# Tuning a nanobody against a bacterial PIN domain-containing protein

The target, a bacterial PIN domain-containing protein: MAASLLLDAHALLWWLVEPEKLSGIAQKAIGDPAAAIFVSAASGWEIATKARLGQLPGAEGLLLNLPSLLQQQGFQPLAVQLHHGVRAGAYPQAHRDPFDRLLAAQAELEGLQLVSIDPALATFPCRLLW

The starting nanobody: QVQLQESGGGLVQPGSSLRLSCAASGFDLALRAMHWVRQAPGKGPEWVSIIFGRRGSTNYATSVKGRFSISRDNPSKTLYLQMNSLRPEDSAVYYCARFTFFLPEETNGGGDLAYRGQGTQVTVSS

The predicted pose of the binder on its target:
């Protein structure tokens, strides 16, 4: 059975640039040719923001043609919809990172498994993979 | 240990070509994205090009696209930058590099130019 996965920003960056930082489970899951791999517009926003702030030197190459790079990997972009934003804002958890909250909401509402090393995301009603 | 050593720089006239090499050791060149960056005097590092791991797609800074070509030879563990139609503004020390991206709880939660060599000087002057 093929998995349907949503990558957080770090999982995407590591897959593209330094795959040795992914767990063996994550590498196998993302690399499975039968898997459906999604990348959120929220992660595009997160990566571009960190690059603009000087926090991700070298990310320029990824950002220039990110949609084409995703297509080459067989990854699908995932738009952020209004109901994703409403759900993300409504979570009662104290976690404040808006990118994480949006990803959790998209994973929950779209039935995707969220690929993330961050155990704090386990408090949201979404399935984590790492 | 990870080591990177650049070579192939020199003094050339505008419009000339040069091929830079980067000898890599201590890691699997085939799996990892590799970068060229350059640094002119008094400026910060400028990203030039990336080649991604596995099947090796590439991207370039707009200032060099169409003139520069990144490639690698995995058996010899060597990264290359072919530079054509050189201009005076291309003058810089060129480095091959690996970047790393840190978790938020690590040093600054961003990324860094984790490993680079001593660089090779390219000077384009009439």
């Amino acid at each position: 059975m093929a998995a349907s996965l949503l990558l957080d920003a770090h999982a995407l960056l590591w897959w593209l640039v330094e795959p040795e930082k992914l767990s063996g489970i994550a590498q196998k899951a993302i690399g499975d040719p039968a898997a459906a791999i999604f990348v959120s517009a929220a992660s595009g926003w997160e990566i571009a923001t960190k690059a603009r702030l000087g926090q991700l030197p070298g990310a320029e190459g990824l950002l220039l043609n990110l949609p084409s790079l995703l297509q080459q990997q067989g990854f699908q972009p995932l738009a952020v919809q209004l109901h994703h934003g409403v759900r993300a804002g409504a979570y009662p958890q104290a976690h404040r990172d808006p990118f994480d909250r949006l990803l959790a909401a998209q994973a929950e509402l779209e039935g995707l498994q969220l690929v993330s090393i961050d155990p704090a995301l386990a408090t949201f009603p979404c399935r984590l993979l790492w | 240990q990870v080591q990177l050593q650049e070579s192939g720089g020199g003094l050339v006239q505008p419009g000339s070509s040069l091929r830079l090499s980067c000898a890599a050791s201590g890691f699997d060149l085939a799996l990892r994205a590799m970068h060229w960056v350059r640094q002119a005097p008094g400026k910060g590092p400028e990203w030039v090009s990336i080649i991604f791991g596995r099947r090796g797609s590439t991207n370039y800074a707009t200032s060099v696209k169409g003139r520069f070509s990144i490639s690698r030879d995995n058996p010899s563990k060597t990264l290359y930058l072919q530079m054509n139609s050189l201009r005076p503004e291309d003058s810089a020390v060129y480095y091959c590099a690996r970047f790393t991206f840190f978790l938020p709880e690590e040093t600054n939660g961003g990324g860094d130019l984790a490993y680079r060599g001593q660089g090779t000087q390219v000077t384009v002057s009439s």

The site is largely helical. It includes the target's hydrophobic stretch from L13 to V17, the charged E18, E20 and K21 beside it, a loop from Q55 to A59, and the segment that follows, bearing L62, L69 and Q72.

Every structure and every effect on binding described here comes from computation rather than experiment. Residues are numbered sequentially along each chain, not by an antibody scheme. Each candidate is made from, and compared with, the parent, the best design so far.

## 1. F101Y

In the binder's CDR3, F101 rests against the target's L13, V17 and L56, while backbone hydrogen bonds link it to W14, E18 and K21. With tyrosine here, the candidate is predicted to bind more tightly and becomes the parent.

Y101 keeps those contacts and adds hydrogen bonds to the target backbone at P57 and A59. Its hydroxyl probably satisfies polar groups at the edge of a hydrophobic pocket. Elsewhere, binder R98 gains a salt bridge to target E20.

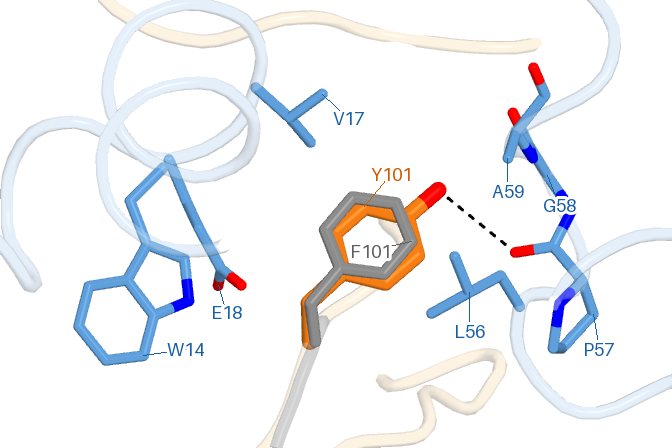
F101Y, with the old side chain in gray, the new one in orange, and target residues including V17, L56, P57 and A59 in blue. These views use one predicted model apiece and draw its polar contacts as dashes; some don't hold up in repeat predictions, and the text doesn't count them.

## 2. A33F/N59E

A33 in CDR1 lies against target V17, their backbones hydrogen-bonded. N59 in CDR2 touches target G61 and bonds to its backbone. The candidate is predicted to bind far more weakly.

The complex cannot be modelled reliably. Phenylalanine may crowd the backbone pairing, or glutamate may fail to replace asparagine as a hydrogen-bond donor.

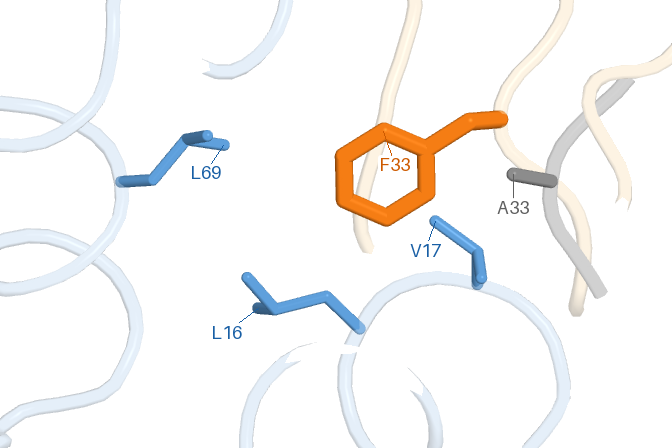
A33F beside target L16, V17 and L69.

## 3. T100W/N108Y

In CDR3, T100 hydrogen-bonds to target E18 and K21, while N108 only grazes Q55. This pair is also predicted to bind much more weakly than the parent.

No dependable binding arrangement emerges. A bulky indole in place of a small polar group is a plausible cause, though N108Y may contribute.

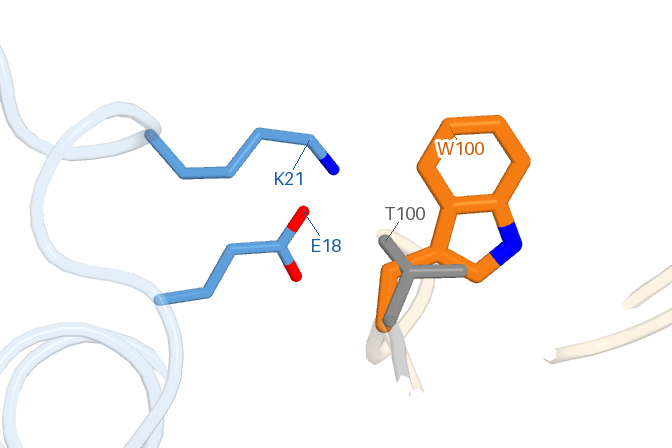
T100W with target E18 and K21.

## 4. R32K/F99L

R32 in CDR1 contacts target V17 and E18 and forms salt bridges with E18 and E20. F99 in CDR3 covers target P57 and G58. Together, the substitutions give a design predicted to bind far more weakly.

K32 engages only E20, suggesting that lysine cannot span the glutamates as arginine's broad guanidinium does. L99 retains the old neighbors. This candidate alone cannot separate the two effects.

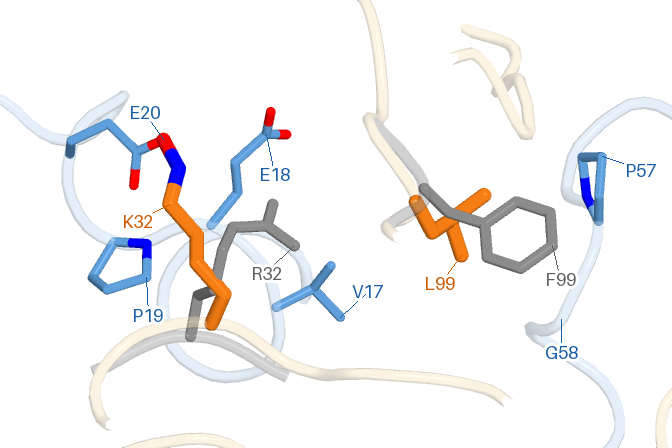
R32K/F99L with target E18, E20, P57 and G58.

## 5. T107G

T107 in CDR3 makes no lasting contact with the target. Predicted binding is about the same with glycine, so the parent stays.

G107 is equally detached, which probably explains the tolerance. A new hydrogen bond from binder H35 to the backbone of target G58 brings no clear benefit.

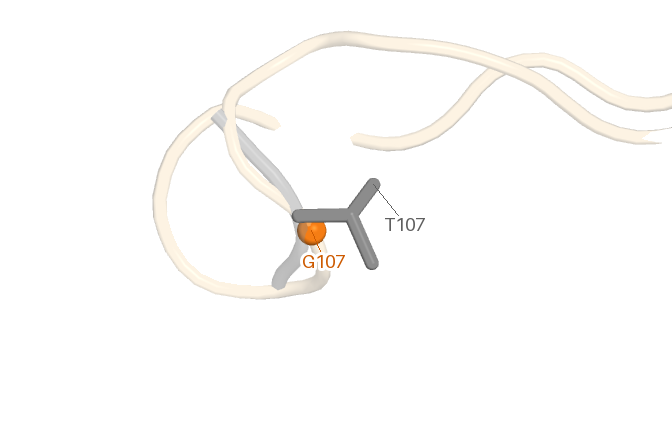
T107G, with no target residue close enough to draw.

## 6. F99L

The binder's ring over target P57 and G58 is now replaced on its own. The candidate is predicted to bind far more weakly, so F99L could account for candidate 4 by itself.

L99 still touches both residues, but binder Y101 loses its bond to the P57 backbone. A flat aromatic face probably fits this proline-glycine surface better than a branched chain does.

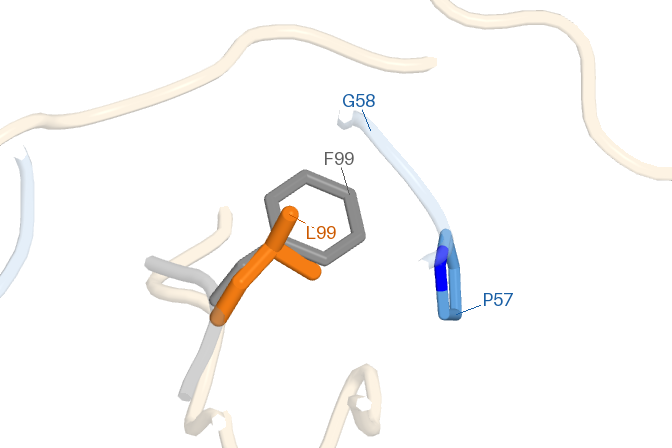
F99L against target P57 and G58.

## 7. R32K/F102D

Binder R32 bridges target E18 and E20, and F102 in CDR3 makes a backbone hydrogen bond to target H10. With both replaced, the nanobody is predicted to bind much more weakly.

K32 again keeps only E20, and binder R98 loses its salt bridge to that residue. D102 retains the H10 bond and pairs with target K21. The new ion pair apparently cannot offset losing the arginine, the aromatic ring or both.

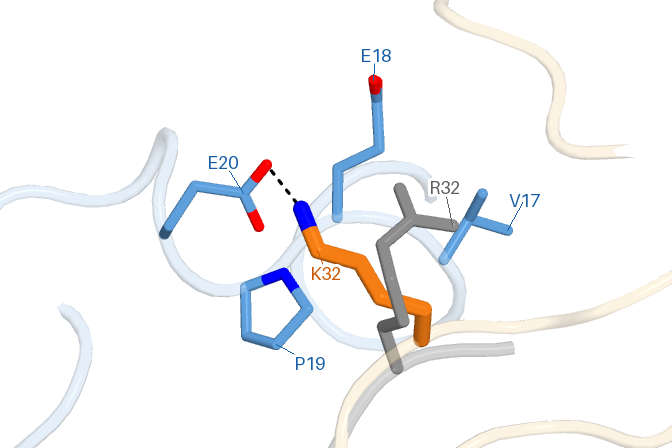
R32K near target V17, E18, P19 and E20.

## 8. G53Q/F99L/G111E

G53 in CDR2 brushes target L16. In CDR3, F99 covers target P57 and G58, and G111 pairs backbone to backbone with Q55. The candidate is predicted to bind far more weakly.

Its placement is too uncertain to read contacts from. F99L is already costly alone, so little can be concluded about either glycine.

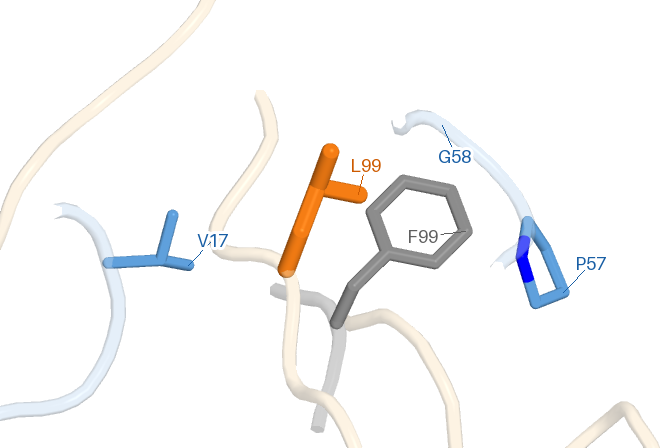
F99L with target V17, P57 and G58.

## 9. G53A/D112G/A114E

Binder G53 lightly touches target L16. In CDR3, D112 skims target P57, and A114 has no stable partner. This combination is predicted to bind more tightly, and all three substitutions join F101Y in the parent.

A53 forms a backbone hydrogen bond with target L16 and nestles against P19, while binder R55 gains contact with target Q73. E114 sits near the like-charged target E18, and the salt bridge from binder R98 to target E20 disappears. Alanine's snug fit may outweigh these costs, but no substitution is tested separately.

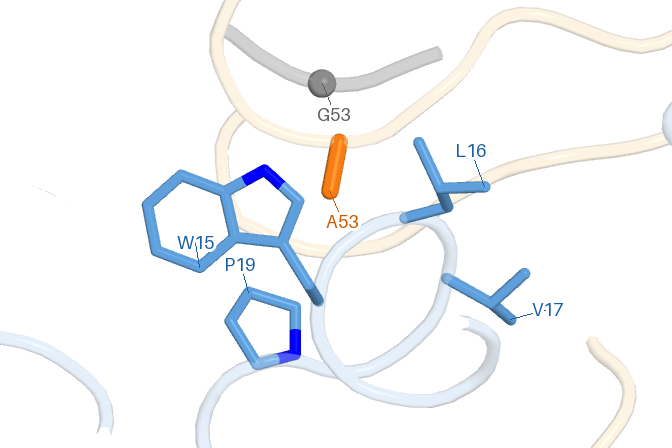
G53A among target W15, L16, V17 and P19.

## 10. F52W

F52 in CDR2 sits on a patch formed by target L16, L62 and L69. The tryptophan variant is predicted to bind far more weakly.

W52 keeps the leucines and also reaches V17, but target G61 loses its contact with binder I50 and its hydrogen bond with binder N59, which turns to target N65. The larger ring seems to displace its neighbors.

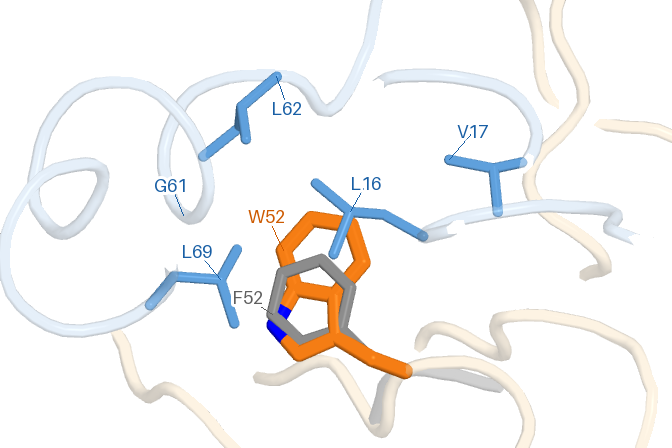
F52W with target L16, V17, G61, L62 and L69.

## 11. F52V/S57Y

Binder F52 occupies the leucine patch, and S57, also in CDR2, hydrogen-bonds to target Q72. The candidate is predicted to bind more tightly, and both substitutions are carried forward.

V52 touches only L16, while Y57 lies along target L69 and Q72 and binder I50 picks up L62. The patch appears to be shared out among neighboring side chains. Farther away, target E20 gains contact with binder L31 but loses its salt bridge to binder R32.

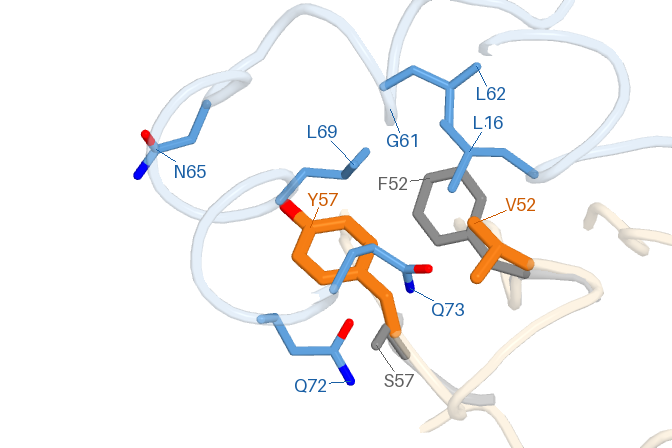
F52V/S57Y with target L16, L62, L69 and Q72.

## 12. R55S/T100H

R55 in CDR2 hydrogen-bonds to the backbone of target G31 and Q73, leans on Q73 and makes a backbone bond to Q72. Binder T100 bonds to target E18 and K21. Changing both gives a design predicted to bind more weakly.

S55 holds only Q73, and H100 scarcely reaches E18. Lost hydrogen bonds at either position could explain the result, even though binder R32 regains its bridge to target E20.

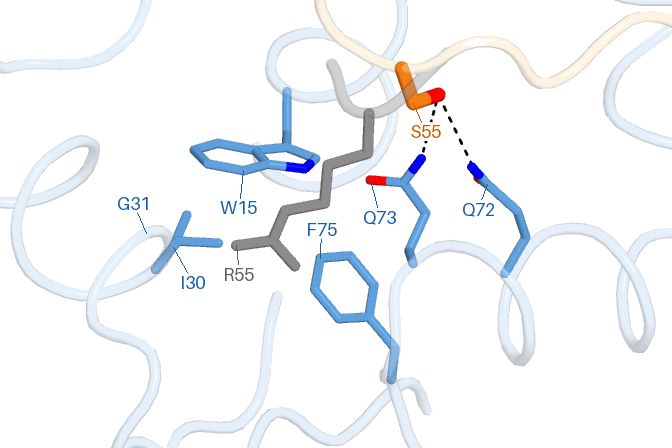
R55S near target G31, Q72 and Q73.

## 13. V52A

Binder V52 rests on target L16. Trimmed to alanine, the design is predicted to bind far more weakly.

A52 still touches L16, but contacts shift elsewhere: binder R55 and Y57 gain partners, while binder R32 loses its bond to target V17, and binder W47 and N59 lose packing against target E60 and G61. Position 52 seems to have a size window, with alanine too small and tryptophan too large.

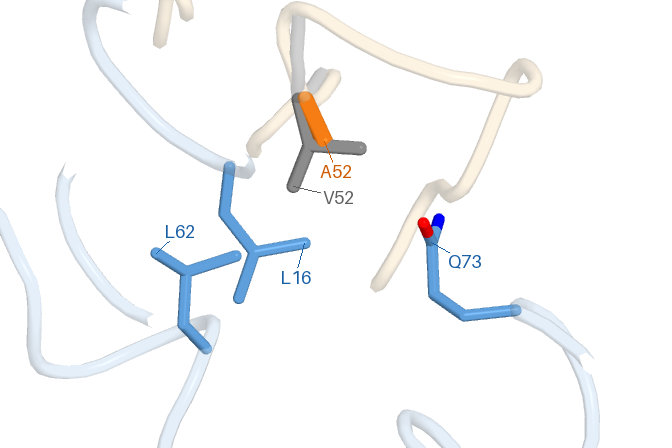
V52A with target L16, L62 and Q73.

## 14. Y57S

Binder Y57, lying along target L69 and Q72, returns to serine. The reversion is predicted to bind more weakly.

S57 touches Q72 and hydrogen-bonds to Q73 but does not reach L69. With valine at binder position 52, the tyrosine therefore contributes, probably by covering that leucine.

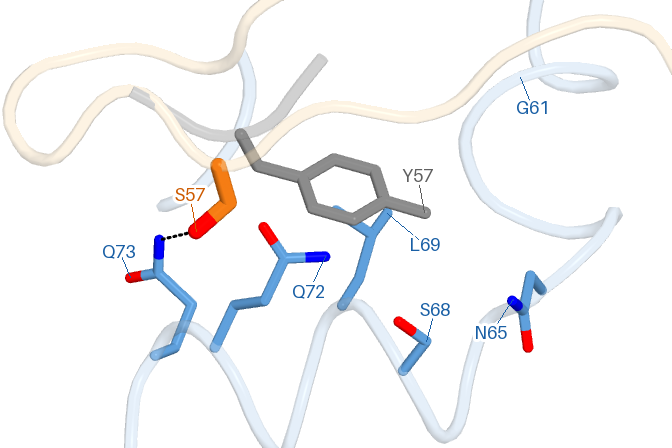
Y57S beside target L69, Q72 and Q73.

## 15. R54L

R54 in CDR2 lies across target W15 and P19, hydrogen-bonds to Q27 and makes a backbone bond to Q73. Leucine leaves predicted binding essentially unchanged and is not adopted.

L54 keeps W15 and P19 without the hydrogen bonds, and binder Y57 gains contact with target S68. Arginine's main contribution here may be its nonpolar stem.

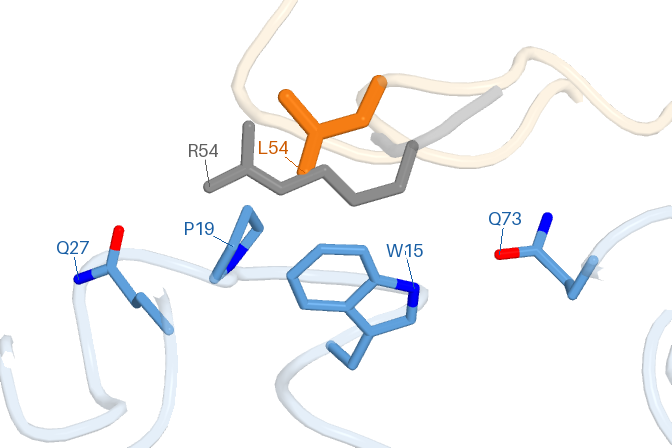
R54L with target W15, P19, Q27 and Q73.

## 16. F99Y/P104Y

In CDR3, F99 covers target P57 and G58, and P104 touches target H10. The candidate is predicted to bind about as tightly as the parent, which is retained.

Y99 keeps the same partners, while Y104 meets target Q55 instead. Set against F99L, this supports a preference for an aromatic ring at 99, although the two substitutions could offset each other.

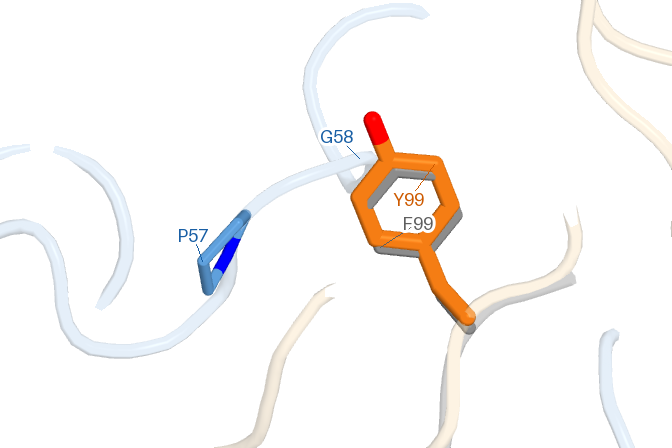
F99Y against target P57 and G58.

## 17. P104S

Binder P104, next to target H10, now changes alone. Predicted binding stays level, and the parent keeps its proline.

S104 has no persistent target contact, suggesting that proline's contact with H10 adds little.

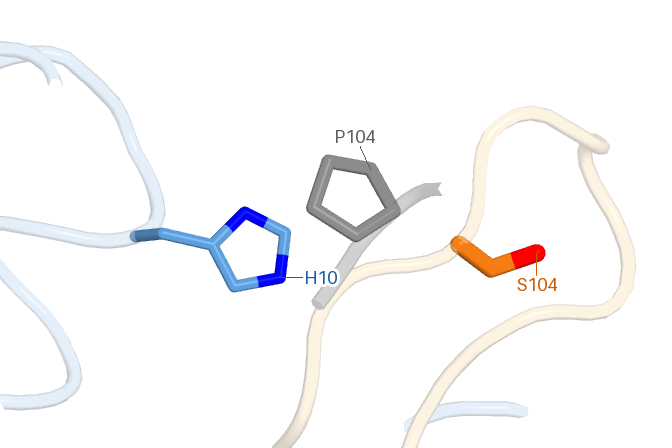
P104S near target H10.

## 18. R55H/T100V

Binder R55 bonds to target G31, Q72 and Q73, and binder T100 to target E18 and K21. This candidate is predicted to bind far more weakly.

H55 retains only the backbone bond to Q72. V100, shaped like threonine but lacking its hydroxyl, loses steady contact with the target. The missing hydrogen bonds are a likely cause, though each position's share is unknown.

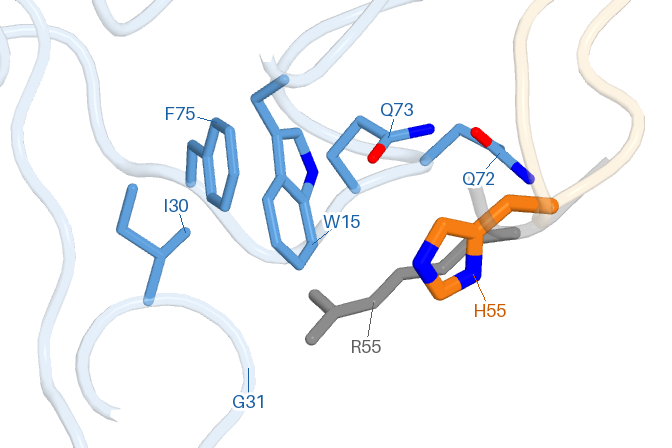
R55H with target G31, Q72 and Q73.

## The final design and what the predictions favor

The best design is candidate 11, which carries F52V/G53A/S57Y/F101Y/D112G/A114E and is predicted to bind far more tightly than the start, with a confidently modelled interface.

Its sequence: QVQLQESGGGLVQPGSSLRLSCAASGFDLALRAMHWVRQAPGKGPEWVSIIVARRGYTNYATSVKGRFSISRDNPSKTLYLQMNSLRPEDSAVYYCARFTYFLPEETNGGGGLEYRGQGTQVTVSS

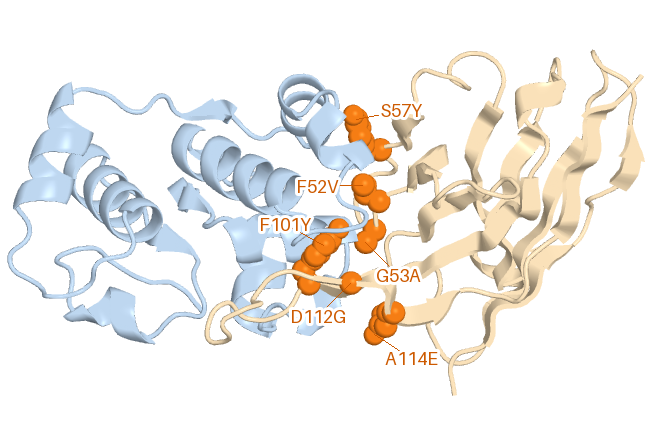
The final complex, with the target in pale blue, the binder in pale orange and side chains that differ from the start as orange spheres.

In CDR3, the predictions favor an aromatic ring at 99 over target P57 and G58, and tyrosine at 101, which combines packing against target V17 and L56 with hydrogen bonds to the target loop's backbone. In CDR2, they favor a medium-sized hydrophobic residue at 52, paired with tyrosine at 57, to cover the target's leucine patch. Alanine at 53 also appears to fit, though it arrives with other substitutions.

Around this core, they favor keeping the binder's polar contacts: R32 and T100 at the target's charged patch around E18, R55 at target G31 and Q73, and N59 at target G61. They also favor leaving binder A33 and G111 small where the backbones meet. These preferences are less certain because they rest on combined substitutions.

Binder positions 54, 104 and 107 tolerate the changes tried. The predictions argue against leucine at 99, tryptophan or alanine at 52, and serine at 57 alongside V52. Each of these still touches the target, so a retained contact should not be taken as proof of a good fit.